Side-chain changes in a minibinder against an AsnC family transcriptional regulator

The target was an AsnC family transcriptional regulator from Pseudomonadota: MRIELDRTDLRILRELQRDGRLPIVELAERVALSATACQRRVKKLEEAGVIAGYAAVLDARALGREVEAFVRVAIERQSRDVTLAFENAIRARSEVRACYVMTGDLDFLLHVQVADLKAFAEFSMNVLIGLPGVKDVRSSLVLEAIKRDEGLPLPD

The starting design was a 90-residue minibinder: SPLWQKGLVVVPNATLEQFEEIIESLEPESVKREKWEAAIYVVAILDGEEVVFALDNDGNVYVIGHPSEKVKERVKRVLERILGVEIVDN

Computed backbone of the complex, before any changes:
């Protein structure tokens, strides 16, 4: 990211992070710009990659995805080929919403979302355990979400 | 036979009464209970270690966690006694 953001740019980003479907005329009114000036600024932010995209935020429970887990995986690091095979296998699994390489004793942290405990057990026992190099798998189920992702905090 | 492998075992054919009996027999230091539409969860502290138990609507008991061998054997013995199964330990 290499463009400088002024206060108006930050206001635009805050509004769009709350409602990405906000019409340009309404956005412009909220940030005290003409529609034309607002549209130009939004386009600038999109082209610079500051706005990385737009997507609907879906409710997992409304879609029958009742089980959410964070799964820590340790692998035996024998070669880059084993690590890449593991990573590629994870990328292919829709059950895995996110996967991060972590510092510390674990190697990967997976965010898993599935329909129910049967699906979780099948994924853990039939997919994760069989992946290249897997040494240890430690699952923590999400019992309650206290705070969900509310977007990036933006400076004043 | 149910297999306890890398922090997970699934034991079928349990009633709610048997599930509650398992939790009581383990005499946990504390429990936290959650009831969801498809399952009941119990987070139990056994000898200072967390073990998660769940019962789904189909009568499957799930044990999730990576307890020490001492706690694992305690849980395994209770499950085997109450559910009438032999649990294979990887």
């Amino acid at each position: 990211m290499r463009i400088e953001l002024d206060r108006t740019d930050l206001r635009i980003l805050r509004e769009l992070q709350r409602d990405g479907r906000l019409p340009i005329v309404e956005l412009a009114e909220r940030v005290a710009l003409s529609a034309t000036a607002c549209q130009r600024r939004v386009k600038k932010l999109e082209e610079a990659g500051v706005i990385a995209g737009y997507a609907a935020v879906l409710d997992a429970r409304a879609l029958g995805r009742e089980v959410e887990a964070f799964v820590r995986v340790a692998i035996e690091r024998q070669s880059r080929d084993v690590t890449l095979a593991f990573e590629n296998a994870i990328r292919a699994r829709s059950e895995v919403r996110a996967c991060y390489v972590m510092t510390g004793d674990l190697d990967f942290l997976l965010h898993v979302q599935v329909a129910d405990l049967k699906a979780f057990a099948e994924f853990s026992m039939n997919v994760l355990i069989g992946l290249p190099g897997v040494k240890d798998v430690r699952s923590s189920l999400v019992l309650e979400a206290i705070k969900r992702d509310e977007g990036l905090p933006l400076p004043d | 036979s149910p297999l306890w492998q890398k922090g997970l075992v699934v034991v079928p054919n349990a009633t709610l009464e048997q599930f509650e009996e398992i939790i009581e027999s383990l005499e946990p230091e504390s429990v936290k209970r959650e009831k969801w539409e498809a399952a009941i969860y119990v987070v139990a502290i056994l000898d200072g270690e967390e073990v998660v138990f769940a019962l789904d609507n189909d009568g499957n008991v799930y044990v999730i966690g990576h307890p020490s061998e001492k706690v694992k054997e305690r849980v395994k013995r209770v499950l085997e006694r109450i559910l009438g199964v032999e649990i294979v330990d990887n």

The site combined a helical face of the target (L117, K118, A121, M125, I129) with a strand and adjoining loop running from K135 to E144, including the hydrophobic L141 and L143. Target R61, E66 and D116 added charged groups. Every structure and binding effect here was computed, and none was measured in a lab. Each variant was built on and compared with the working design, meaning the best design up to that point. All mutations were in the binder.

1. L8G removed the side chain of a first-strand leucine that rested against target A121 and M125. With this mutation, the binder was predicted to bind less strongly, so the starting design stayed. The variant could not be placed on the target with confidence. The likely cost was the loss of hydrophobic contact with the helix, and glycine may also have loosened the binder's strand.

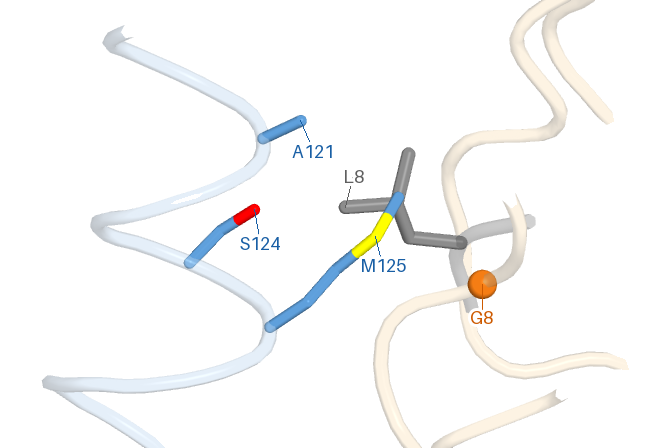
L8G is shown near target A121, S124 and M125, with the old side chain in gray, the new residue in orange and the target's residues in blue. Each close-up shows one of several predicted models, with close polar atoms joined by dashes; only those that persist from model to model count as bonds in the text.

2. L8S put a small hydroxyl side chain in place of the same leucine, opposite target A121 and M125. It made for a worse predicted binder, and L8 was kept. Again, no reliable binding arrangement emerged. Serine lacks the unusual backbone freedom of glycine, so the two results together pointed to the missing nonpolar bulk as the shared problem.

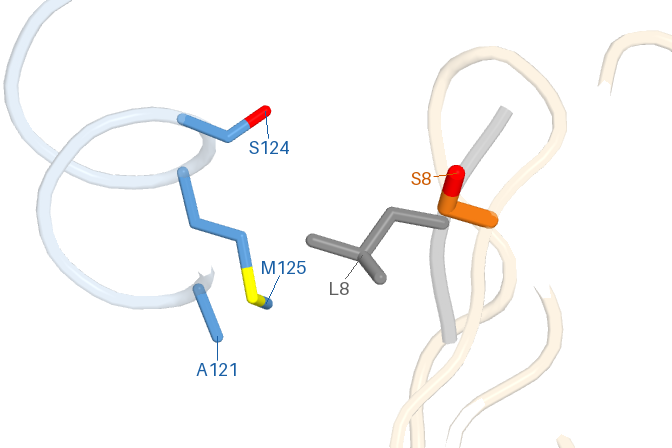
L8S is laid onto the earlier design's pose, beside target A121, S124 and M125.

3. I64R replaced a fifth-strand isoleucine that lay against target L141. Following the mutation, the modelled complex showed impaired binding, and I64 stayed. The variant's position was too uncertain for contacts to be assigned. Arginine is long and carries a charge that is costly to shield from water, which probably made it a poor partner for a leucine.

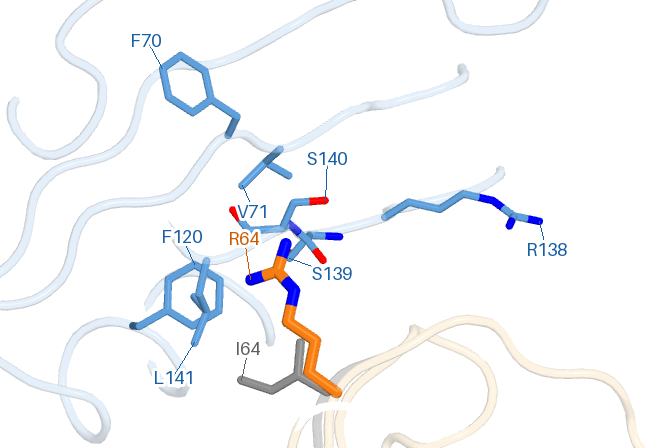
I64R is overlaid on the earlier design's pose, with target F70, V71, F120 and R138 through L141.

4. W36L shortened a loop residue whose indole ring touched target R61 and L143. The prediction placed this variant above the working design, and it was carried forward. The new leucine only grazed target L143, so the contacts did not explain the gain. One possibility was that a smaller residue fitted more easily alongside binder Y41, which also leaned on L143.

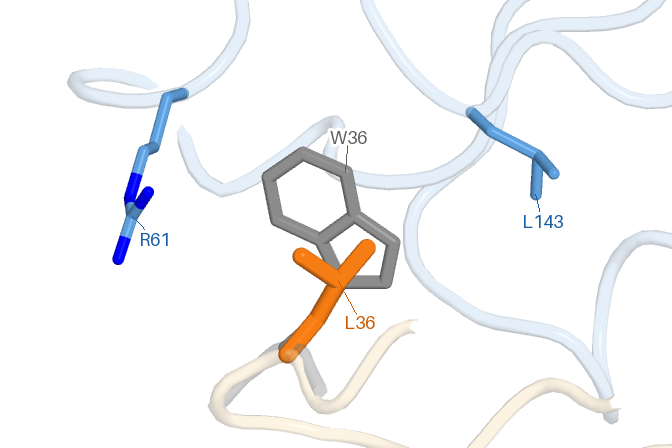
W36L is shown with target R61 and L143.

5. Y62F took the hydroxyl off a fifth-strand tyrosine that sat against target L117, K118 and A121 and hydrogen-bonded to the K118 backbone. Predicted binding strength seemed about level with the working design, which kept Y62. Phenylalanine lost the hydrogen bond but covered the same residues, while binder L36 settled against target L143. The ring therefore appeared to matter more than its hydroxyl.

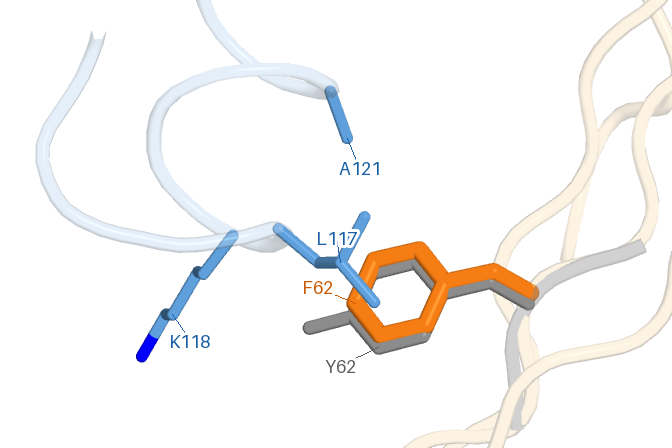
Y62F is shown against target L117, K118 and A121.

6. L8E introduced an acid at the leucine facing target A121 and M125. The computed verdict was a loss, and the mutation was dropped. No dependable model of the complex resulted. Glutamate has more reach than glycine or serine, but it ends in a carboxylate that prefers water. All three substitutions were consistent with a need for hydrophobic character at this position.

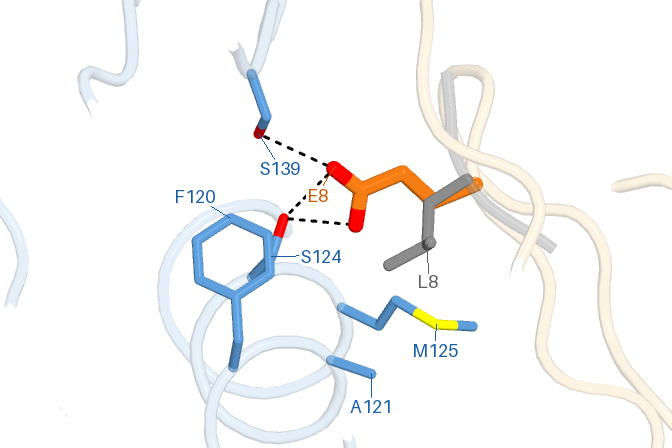
L8E is shown among target F120, A121, S124, M125 and S139.

7. A54M lengthened a fourth-strand alanine that had only brushed target L117. Mutated this way, the binder was expected to bind far less strongly, so A54 remained. The prediction did not settle on a trustworthy placement. Methionine suits a leucine chemically, which made size the likelier problem: a light contact need not mean there is room for a longer side chain.

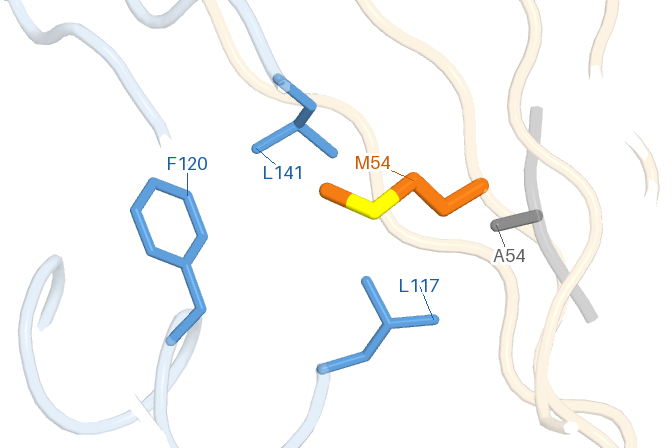
A54M is shown near target L117, F120 and L141.

8. A38T added a hydroxyl and a methyl group to a loop alanine that had no consistent contact with the target. It made for a better binder in the prediction and joined the working design. T38 nestled against target E66 and hydrogen-bonded to it through both backbone and side chain. Binder L36 also came into contact with E66, and binder E37 gained a backbone hydrogen bond to it. Threonine seemed to organize the loop around this acid by offering a short, well-placed donor.

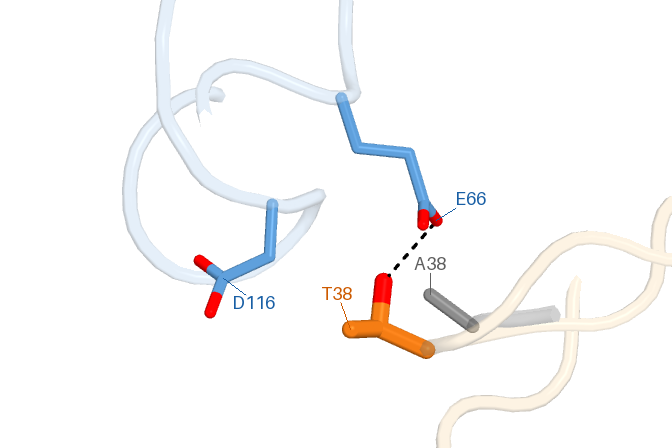
A38T is shown with target E66 and D116.

9. E37R reversed the charge of a loop glutamate that made a backbone hydrogen bond to target E66 while holding its own negative charge close by. After the mutation, the complex showed poorer predicted binding, and E37 was retained. Arginine lay against E66 and formed a salt bridge with it, but the backbone bond disappeared, and binder L36 and T38 no longer packed against that residue. The new ion pair probably cost more in loop fit than it returned.

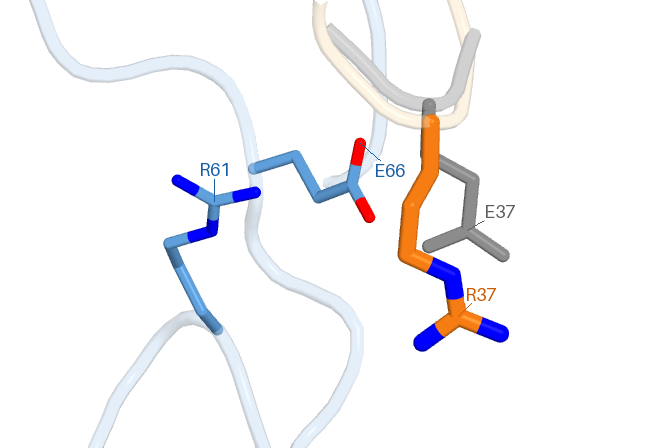
E37R is shown with target R61 and E66.

10. E34K reversed the charge of a second-strand glutamate that leaned on target L143. The calculation put it above the working design, and K34 was adopted. Lysine kept the L143 contact, and binder A39 came to rest on target L117. No salt bridge appeared for K34 in this model, so the reason was uncertain. A positive charge may have suited the neighborhood of target E144, while the lysine's methylene groups still served the leucine.

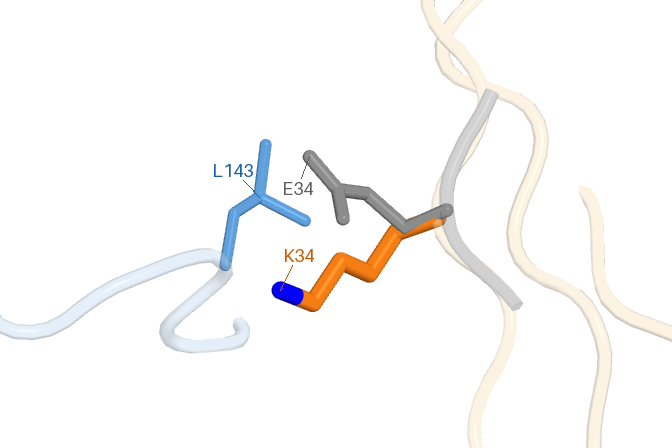
E34K is shown beside target L143.

11. Y41S removed the ring of a third-strand tyrosine that spanned target L117, L141 and L143. Computed binding strength was far lower than for the working design, which kept the tyrosine. Serine made only faint contact with L143. Elsewhere, binder H66 traded its hydrogen bond to the target V137 backbone for one to D136. Most likely, the leucine patch had lost its cover with nothing to take the ring's place.

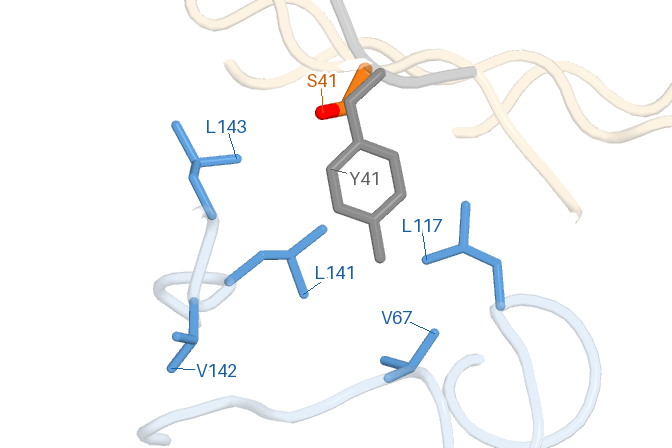
Y41S is shown with target V67, L117, L141, V142 and L143.

12. K6S shortened a loop lysine that lay along target I129, V134, K135 and V137. The predicted verdict was roughly neutral, and K6 stayed. Serine retained only the I129 contact, and binder K32 lost its contact with target L143. That so much could go with so little effect suggested that these lysine contacts contributed little, perhaps because ordering a flexible side chain has its own cost.

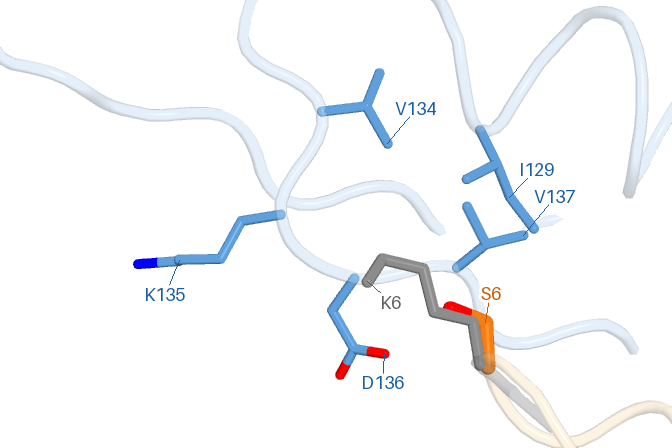
K6S is shown near target I129 and V134 through V137.

13. V10L enlarged a first-strand valine that lightly touched target A121 and M125. With leucine there, the binder was predicted to hold the target less strongly, and V10 was kept. The larger side chain still only skimmed the same residues, so the contacts offered no explanation. Valine's beta branching may simply have suited the strand better.

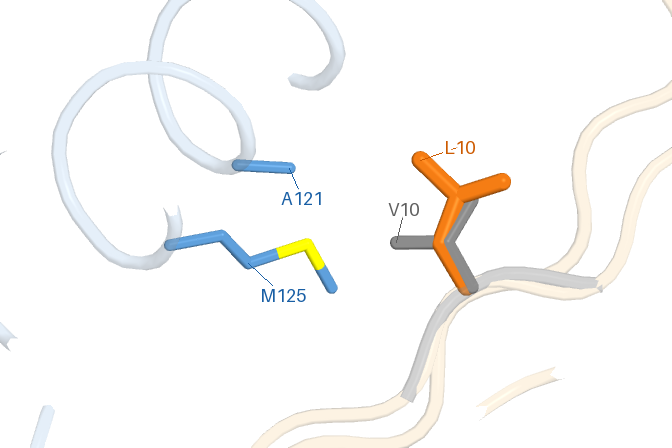
V10L is shown opposite target A121 and M125.

14. L36W+Y41V restored tryptophan at a loop position where leucine touched target E66, and shrank the tyrosine covering target L117, L141 and L143. The pair made for a better predicted binder, and both mutations were carried forward. V41 barely reached L143, but W36 now lay against target E66, V67, L117 and L141, a different footprint from its original one on R61 and L143. Binder K34 gained a salt bridge with target E144, binder T38 met target D116, and binder A39 left L117. The indole apparently took over much of the tyrosine's job, which would explain why losing that ring was tolerated here but costly in Y41S, where position 36 was leucine. Neither mutation was tested alone on this working design, so the credit belonged to the pair.

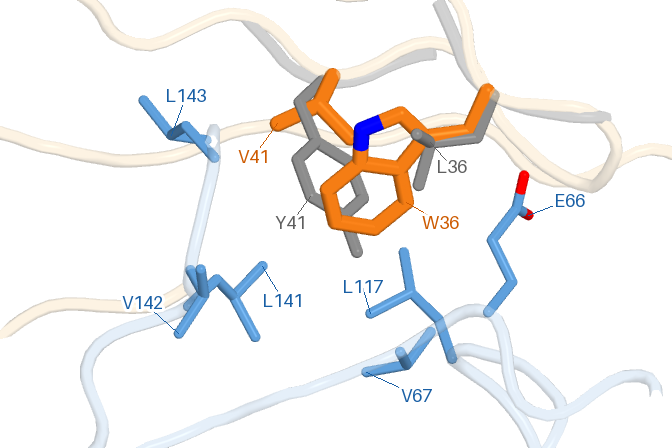
L36W+Y41V is shown with target E66, V67, L117, L141, V142 and L143.

15. K6G removed the side chain of the loop lysine, which at this stage touched target I129, K135, D136 and V137 and hydrogen-bonded to the K135 backbone. The prediction placed it about level with the working design, so K6 was retained. Glycine lost the hydrogen bond and made only glancing contact with I129 and V137. Together with K6S, this suggested that the position depended little on its side chain.

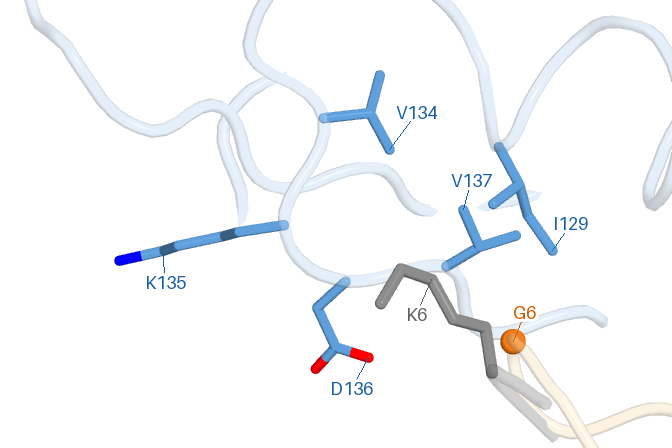
K6G is shown alongside target I129 and V134 through V137.

The best design overall was variant 14, which differed from the start by E34K+A38T+Y41V, with position 36 back at tryptophan. It was predicted to be a far better binder than the starting design, and its interface was modelled with confidence.

Its sequence was: SPLWQKGLVVVPNATLEQFEEIIESLEPESVKRKKWETAIVVVAILDGEEVVFALDNDGNVYVIGHPSEKVKERVKRVLERILGVEIVDN

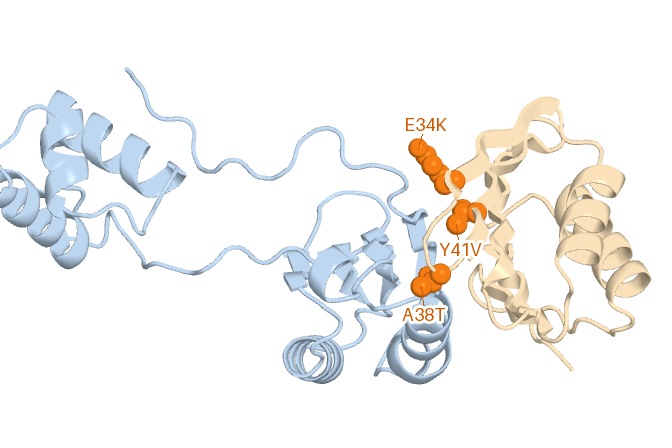
The whole final complex is shown with the target in pale blue, the binder in pale orange and the side chains changed by E34K+A38T+Y41V as orange spheres.

For this target, the predictions favored hydrophobic cover of the helix and the nearby leucines. That meant binder L8 against target A121 and M125, binder I64 against target L141, and an aromatic ring at binder position 62, either tyrosine or phenylalanine, over target L117, K118 and A121. They also favored a large aromatic group on target L117 and L141, supplied by binder Y41 or, better, by W36 paired with V41. Around the target's acids, they favored a short hydrogen-bond donor, binder T38, at E66, and a lysine at binder position 34 that could lie on L143 and reach E144.

The predictions went against small or charged replacements for binder L8, arginine at 64, extra bulk at 54 or 10, and removal of the ring at 41 without another to cover the patch. They also disfavored arginine at 37, where a salt bridge came with the loss of other loop contacts to target E66. Binder position 6 tolerated both serine and glycine, despite the lysine's broad contact with the target.